# Reading a nanobody interface on a ParE-like toxin domain

The binder, a nanobody, covered a surface of strands, helices and adjoining loops on a bacterial ParE-like toxin domain-containing protein. Nothing was tested at the bench: all structures and binding effects were computed.

Target sequence: MICGQAGVAIYKASHTFWACYRKLPRNIQQLADKKFELLKQNPRHPSLRLKKTGSHWAARINRDYRALAIEDGDMLIWVWIGKHDEYTRRLG

Starting nanobody: EVQLVESGGGQVETGGSLRLSCQASGSTFNIFLMAWFRQRPGKEREFVATILPEDGLTTYGSSVKGRFTISRDNAKSTVYLQMNSLKPEDTAVYYCYALQGGRHSWGQGTQVTVSS

Backbone model:
């Protein structure tokens, strides 16, 4: 759920995002396409689990995959998509 | 817990250049993403540039595209922001930002002042 907001964010996918997207399995690419269509229609849809942390947002593609965006004014710039474990890996 | 220290800020005339550095220290393993943000007087913090760790891919905010370049030195755990063709509108406190383990860290900022 998008915390505290009722509006629809304007967004774009950067060349950085597409470079990551092209590395994904085909089935994950297709699922990402469906999730981004859903984002355009209803960014508050529960399956997106759109969450802000610091100055970035994460959206759920499925259990194993996430997409990340950075805020730039009113816009979300999507900059990465990939495995959840890569995004959350920690040493300590 | 990564610690971020910015340096390289200062005063410069319109059209000039500055290079900012952000050095990460402490637990720097698995830093996923580093970025620069800025806060101009009277405005909210805004995105400037980001760099992905493995392929060095970069993304820029619309107001700085074509003038600023982000780069990274993995051996020094340092990210740089080369700022060219500076304008008075670039006057701001510049902050380094890191994402690690699903958590974020900010530096304390460095002031850049561009005089007309």
């Amino acid at each position: 759920m998008i915390c505290g907001q009722a509006g629809v964010a304007i967004y774009k996918a950067s060349h950085t995002f597409w470079a990551c997207y092209r590395k994904l399995p085909r089935n994950i690419q297709q699922l990402a396409d469906k999730k981004f269509e859903l984002l355009k229609q209803n960014p508050r849809h529960p399956s997106l689990r759109l969450k802000k942390t610091g100055s970035h947002w994460a959206a759920r593609i499925n259990r194993d995959y996430r997409a990340l965006a950075i805020e730039d004014g009113d816009m979300l710039i999507w900059v990465w998509i990939g495995k959840h474990d890569e995004y959350t890996r920690r040493l300590g | 817990e990564v610690q971020l220290v910015e340096s390289g800020g200062g005063q410069v005339e319109t059209g000039g250049s500055l290079r900012l550095s952000c050095q990460a220290s402490g637990s720097t393993f698995n830093i996923f993403l580093m970025a620069w943000f800025r806060q101009r007087p009277g405005k909210e913090r805004e995105f400037v540039a980001t760099i992905l760790p493995e392929d060095g891919l970069t993304t820029y905010g619309s107001s700085v595209k074509g003038r600023f370049t982000i780069s990274r030195d993995n051996a020094k755990s340092t990210v740089y922001l080369q700022m060219n063709s500076l304008k008075p509108e670039d006057t701001a406190v510049y902050y380094c930002y890191a994402l690690q383990g699903g958590r974020h860290s900010w530096g304390q900022g460095t002031q850049v002042t561009v005089s007309s």

On the target, Leu68, Ile70, Val79 and Trp80 formed a hydrophobic patch, accompanied by a helix bearing Thr16, a polar stretch from Thr53 to His56, and the C-terminal region around Tyr87. Numbering is sequential along each chain, not by an antibody scheme. Each mutant was built from, and compared with, the best binder so far, called the working design.

## 1. L52Y, L99V, G101A

The binder's Leu52, in CDR2, lay against target Thr16 and Trp80. In CDR3, Leu99 met target His56 and Tyr87, while Gly101 grazed Tyr87 through Arg90. The combination was predicted to reduce affinity sharply. No reliable pose emerged, leaving the cause unclear.

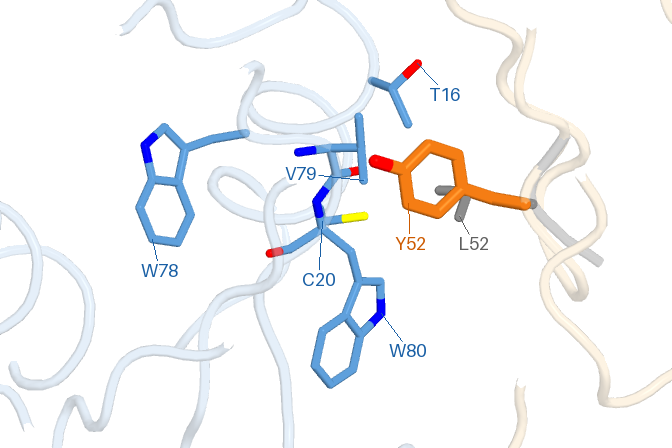
L52Y overlaid on the earlier pose near Thr16 and Trp80, with the old side chain gray, the new one orange and target residues blue. In every panel, a dashed line is a polar contact in that particular model; only those that persist from model to model count as bonds in the text.

## 2. T59S

Thr59, in CDR2, hydrogen-bonded to target Thr16 and rested on Val79. This edit was flagged for a large predicted affinity loss, and the model could not place the binder confidently. Serine keeps the hydroxyl but lacks threonine's methyl group, which may have supplied packing or oriented the hydrogen bond.

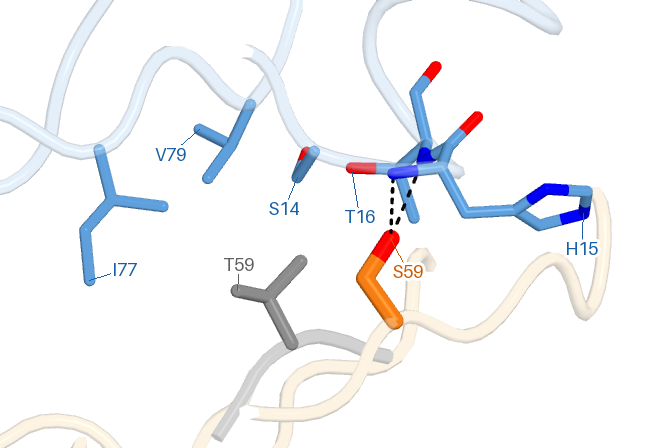
T59S near target Thr16 and Val79.

## 3. N30L, L52N, T58Q, G101T

Asn30, in CDR1, touched target Arg89, and Thr58 made backbone hydrogen bonds with target His15 and Thr16. Leu52 and Gly101 sat as before. With these edits, predicted binding appeared greatly diminished. Lacking a dependable pose, the loss could not be traced to any one edit.

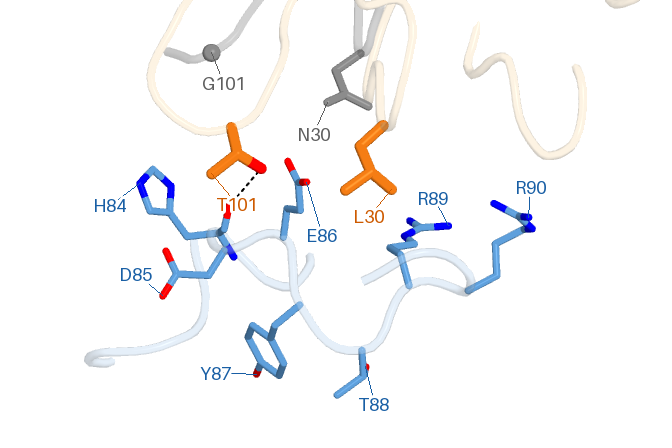
G101T and N30L near target Tyr87 through Arg90.

## 4. G101H

Gly101 only brushed the target's Tyr87 through Arg90. The computed effect on affinity was strongly detrimental, with no trustworthy pose. A bulky ring may have crowded this region or altered the CDR3 turn. Even a lightly contacting position could evidently be sensitive.

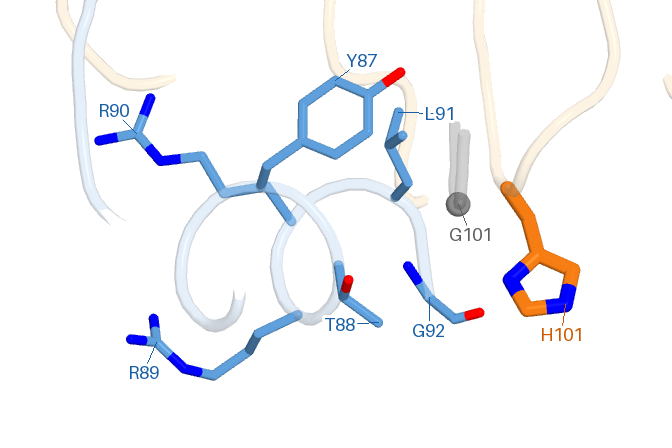
G101H near target Tyr87 through Leu91.

## 5. L52N, Y97R, L99K

Tyr97, in CDR3, lay on target Ser55 and hydrogen-bonded to His56 and the Thr53 and Ser55 backbone. Leu52 and Leu99 made their original contacts. In the model, this mutant greatly reduced affinity, and its placement was uncertain. Polar and charged replacements for both leucines may have weakened hydrophobic packing.

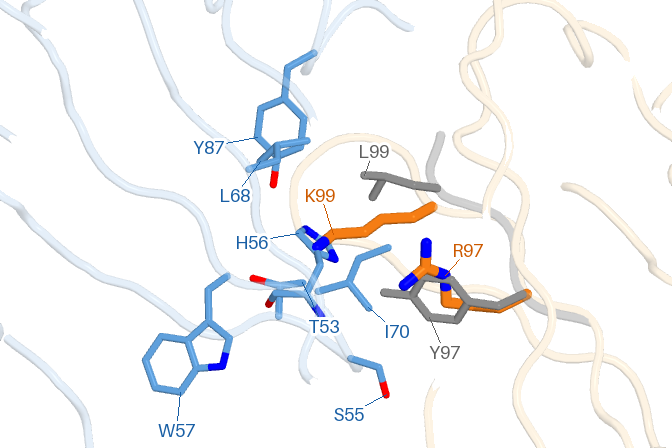
Y97R and L99K overlaid on the earlier pose near target Ser55, His56 and Tyr87.

## 6. N30Q, T59S, Y97G, L99H

The original residues touched target Arg89 (from Asn30), Thr16 and Val79 (Thr59), the Ser55 region (Tyr97), and His56 and Tyr87 (Leu99). The prediction flagged a severe affinity loss and gave no credible pose. T59S had been damaging alone, so little could be learned about its companions.

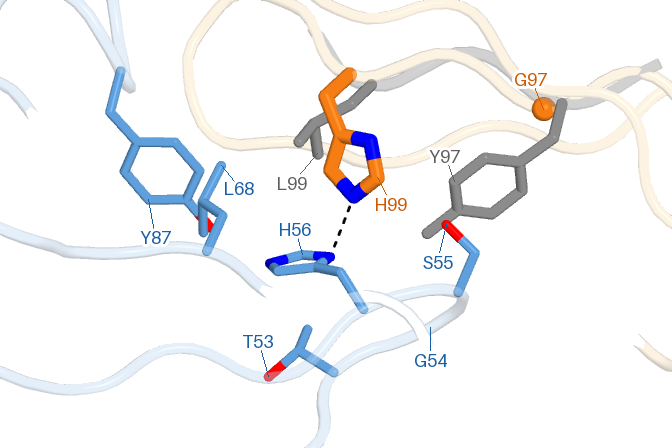
L99H and Y97G near target Ser55, His56 and Tyr87.

## 7. L52Q, T58H, R103Q

Leu52 and Thr58 faced the target's Thr16 helix, while Arg103, in CDR3, pressed against the like-charged target Arg90. Modelled binding appeared diminished. Gln52 kept Thr16 and hydrogen-bonded to the Val79 backbone but left Trp80. His58 lost the backbone bonds, Gln103 had no stable contact, and Thr59 slipped off Val79. These losses perhaps outweighed any relief from charge repulsion.

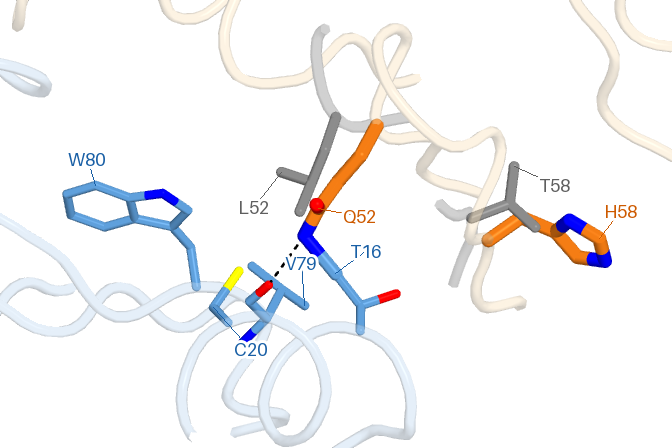
L52Q and T58H near target Thr16, Val79 and Trp80.

## 8. F29N, L52F, T59N, G102V

Phe29 rested on target Leu91, and Gly102 shared a backbone hydrogen bond with target Tyr87. Leu52 and Thr59 both touched target Thr16. The predicted effect on affinity was highly detrimental. No pose was reliable enough to explain it, though Thr59 had already proved sensitive.

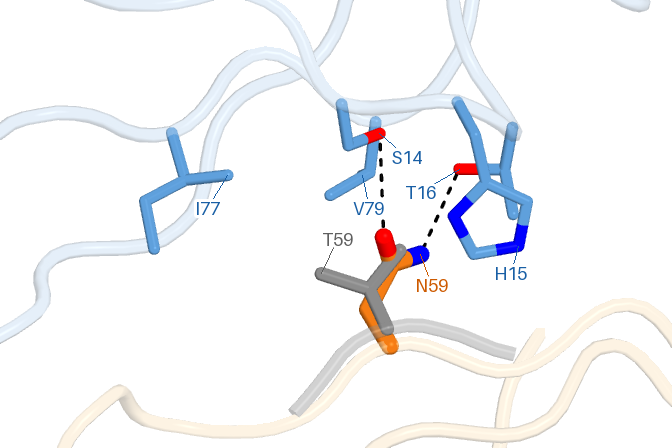
T59N near target Thr16 and Val79.

## 9. F32V, T58L, T59V

Phe32, in CDR1, nestled among target Leu68, Trp80, Glu86 and Tyr87, while Thr58 and Thr59 hydrogen-bonded to the Thr16 helix. This mutant was computed to lower affinity substantially. Val32 reached only Tyr87, and Leu58 kept the backbone bond to His15 alone. Val59 touched Thr16 and Ile77 but had no hydroxyl for hydrogen bonding, a plausible contributor to the loss.

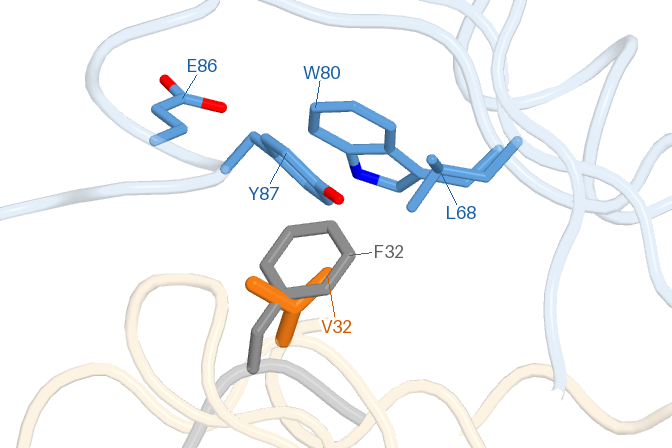
F32V near target Leu68, Trp80, Glu86 and Tyr87.

## 10. H104E

His104, in CDR3, leaned on target Gly54. The edit was flagged for a predicted affinity gain, and this mutant became the working design. Glu104 lay along target Gly54, Ser55 and His56, hydrogen-bonding to the Ser55 and His56 backbone and the His56 side chain. A carboxylate can accept several hydrogen bonds at once, which probably suited this polar stretch.

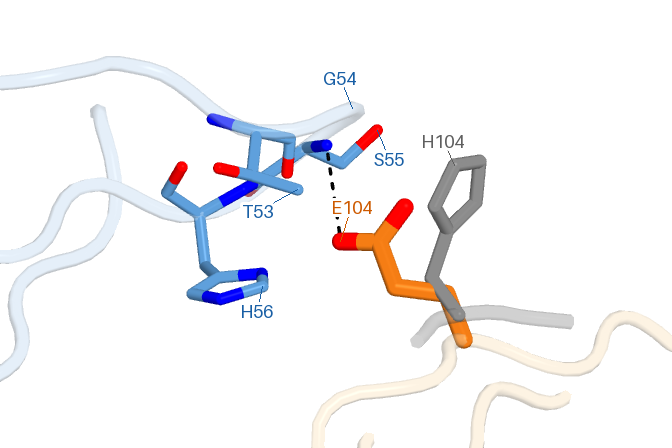
H104E near target Gly54, Ser55 and His56.

## 11. F32M, L52Q, L57V

Phe32 occupied its site by target Trp80, and Leu52 and Leu57 both touched target Thr16. With these replacements, computed binding appeared much weaker. The pose was unresolved, so thinner hydrophobic packing remained only a guess.

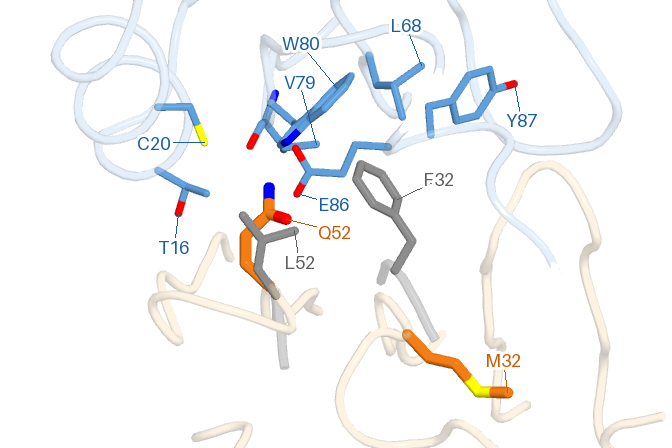
L52Q and F32M overlaid on the earlier pose near target Thr16, Trp80 and Tyr87.

## 12. F29M, Y97L, G101V

Phe29 touched target Leu91, Tyr97 hydrogen-bonded to target His56, and Gly101 now made backbone bonds with target Arg89 and Arg90. The expected effect on affinity was detrimental. Met29 had no lasting contact, Leu97 merely grazed Ser55, and Val101 met His84 instead. Leu99 also left Tyr87, suggesting a looser hold on the target's C-terminal region.

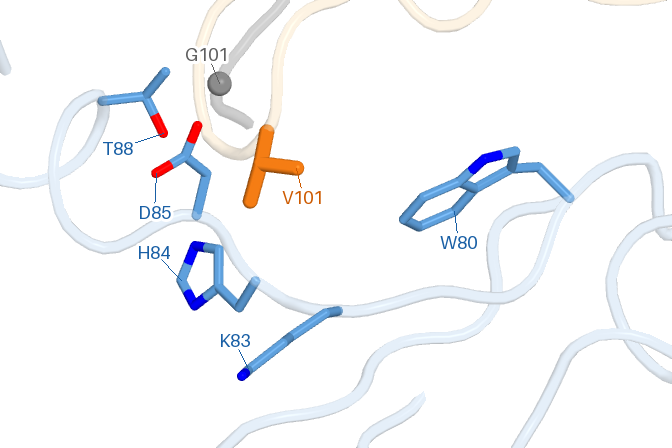
G101V near target His84, Asp85 and Thr88, with the old binder overlaid on the new pose.

## 13. D55A, T58V, Y97W

The binder's Asp55 formed a salt bridge with target Lys23, Thr58 made a backbone bond with target Thr16, and Tyr97 hydrogen-bonded to target His56. Together the edits were predicted to enhance affinity, and all were carried forward.

Ala55 lost contact, but the binder's Glu54 took over the salt bridge. Val58 only skimmed the helix, while Trp97 packed against His56. The broad indole ring may have helped, although its contribution was not isolated.

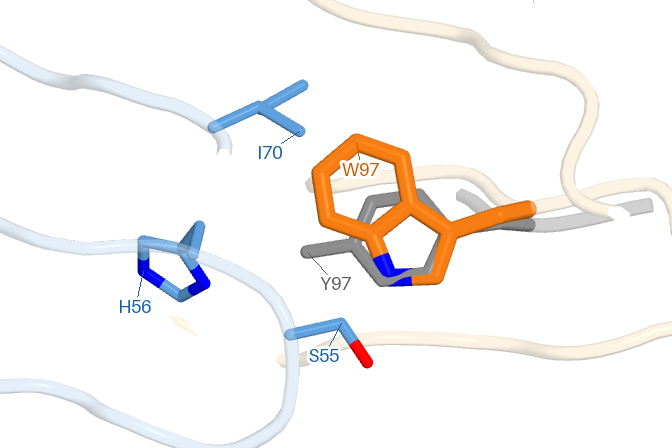
Y97W near target Ser55, His56 and Ile70.

## 14. E54V, W97Y, E104H

The binder's Glu54 paired with target Lys23, Trp97 lay on target His56, and Glu104 hydrogen-bonded to target Ser55 and His56. The model flagged a large affinity loss. Val54 lost contact, Tyr97 bonded to Ser55, and His104 touched Thr53 and Gly54 without hydrogen bonding. Undoing H104E probably contributed, since that edit had helped alone.

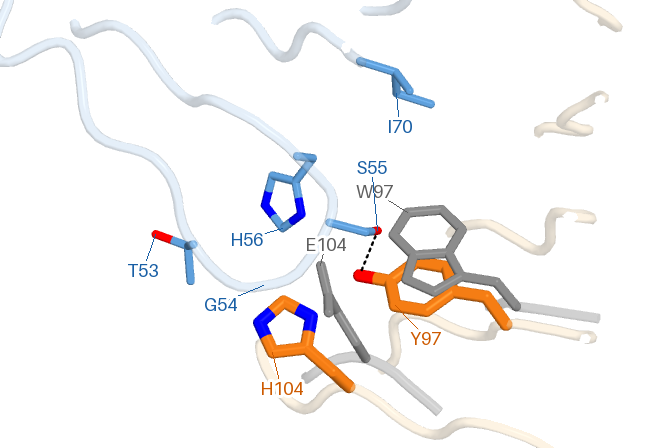
E104H and W97Y near target Thr53 through His56.

## 15. G56H, Q100Y, E104Q

The binder's Gly56 grazed target His15, Gln100 brushed target Arg89 and Leu91, and Glu104 held its polar site. Predicted binding appeared reduced. Neither new ring found a steady partner, and Gln104 kept only the Ser55 backbone bond. Glutamine resembles glutamate in shape, but its neutral amide accepts hydrogen bonds less strongly, which could explain the lost bonds.

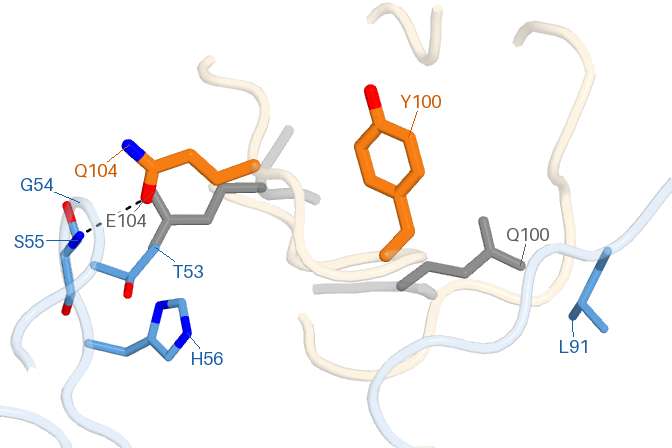
E104Q and Q100Y near target Ser55, His56 and Leu91.

## 16. S27R, F32V, V58A, G101E

Ser27 had no stable contact, Phe32 touched target Leu68, Trp80 and Glu86, Val58 skimmed target His15 and Thr16, and Gly101 shared a backbone bond with target Arg89. The modelled effect on affinity was beneficial, making this the working design.

Arg27 approached the like-charged Arg90, Val32 kept Trp80, and Ala58 stayed peripheral. Glu101 packed on Arg89, while Leu52 gained target Cys20 and Glu54 lost its salt bridge. An acid may suit the arginine-bearing tail better than the residues tried earlier, but the contacts did not clearly explain the gain. F32V had also appeared in mutant 9, showing how little a combined result says about one edit.

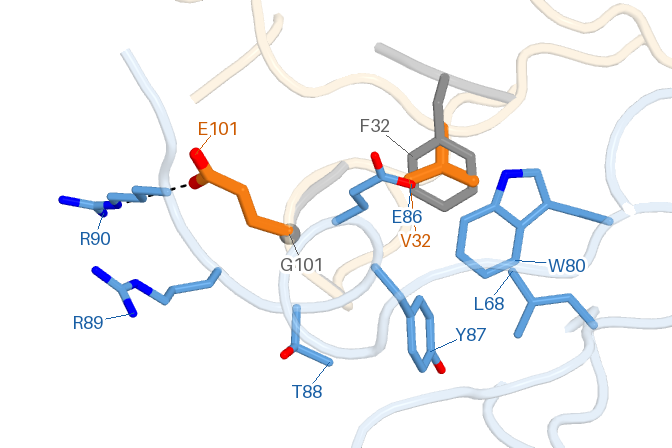
F32V and G101E near target Trp80, Tyr87 and Arg89.

## 17. N30R, W97Y, E104Y

Asn30 now rested on target Leu91, while Trp97 and Glu104 both engaged target His56. This mutant was predicted to reduce affinity. The pose shifted: Arg30 met Tyr87, Tyr97 hydrogen-bonded to Thr53, Ser55 and His56, and Tyr104 merely touched Thr53 and Gly54. Leu99 and Gly102 both left Tyr87. Tyr97's bonds apparently could not offset losing those contacts and the glutamate's network.

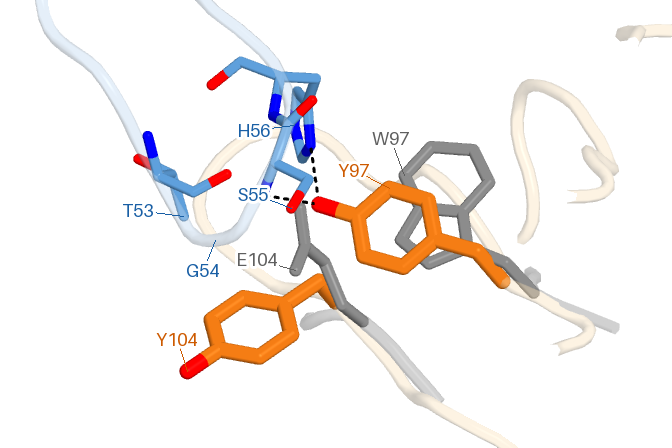
E104Y and W97Y near target Thr53 through His56.

## What this target wants from a binder

Mutant 16 was the best overall, carrying S27R, F32V, D55A, T58A, Y97W, G101E and H104E. Its interface was confidently modelled, and its predicted binding far surpassed the starting nanobody's.

Final nanobody: EVQLVESGGGQVETGGSLRLSCQASGRTFNIVLMAWFRQRPGKEREFVATILPEAGLATYGSSVKGRFTISRDNAKSTVYLQMNSLKPEDTAVYYCWALQEGRESWGQGTQVTVSS

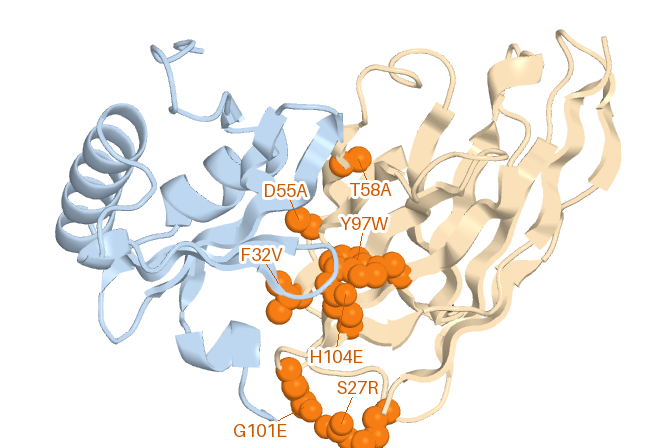
The final complex, with the target pale blue, the binder pale orange and side chains that differ from the start as orange spheres.

The predictions most clearly favored Glu104, accepting hydrogen bonds from target Ser55 and His56, and Thr59, offering a hydroxyl and methyl group beside target Thr16 and Val79. Every mutant that replaced either fared worse.

With less certainty, they favored Trp97 against target His56, Leu99 and Gly102 at target Tyr87, and Leu52 on the Thr16 helix. Framework Phe37 and Phe47 covered target Ile70 but were never varied. Position 58 tolerated small nonpolar residues, valine could serve at 32, and the salt bridge to target Lys23 appeared dispensable.

At position 101, the predictions accepted glycine or glutamate but argued against histidine. They also argued against giving up the glutamate's hydrogen bonds at 104, or assuming that a conservative swap such as threonine to serine at 59 would be harmless.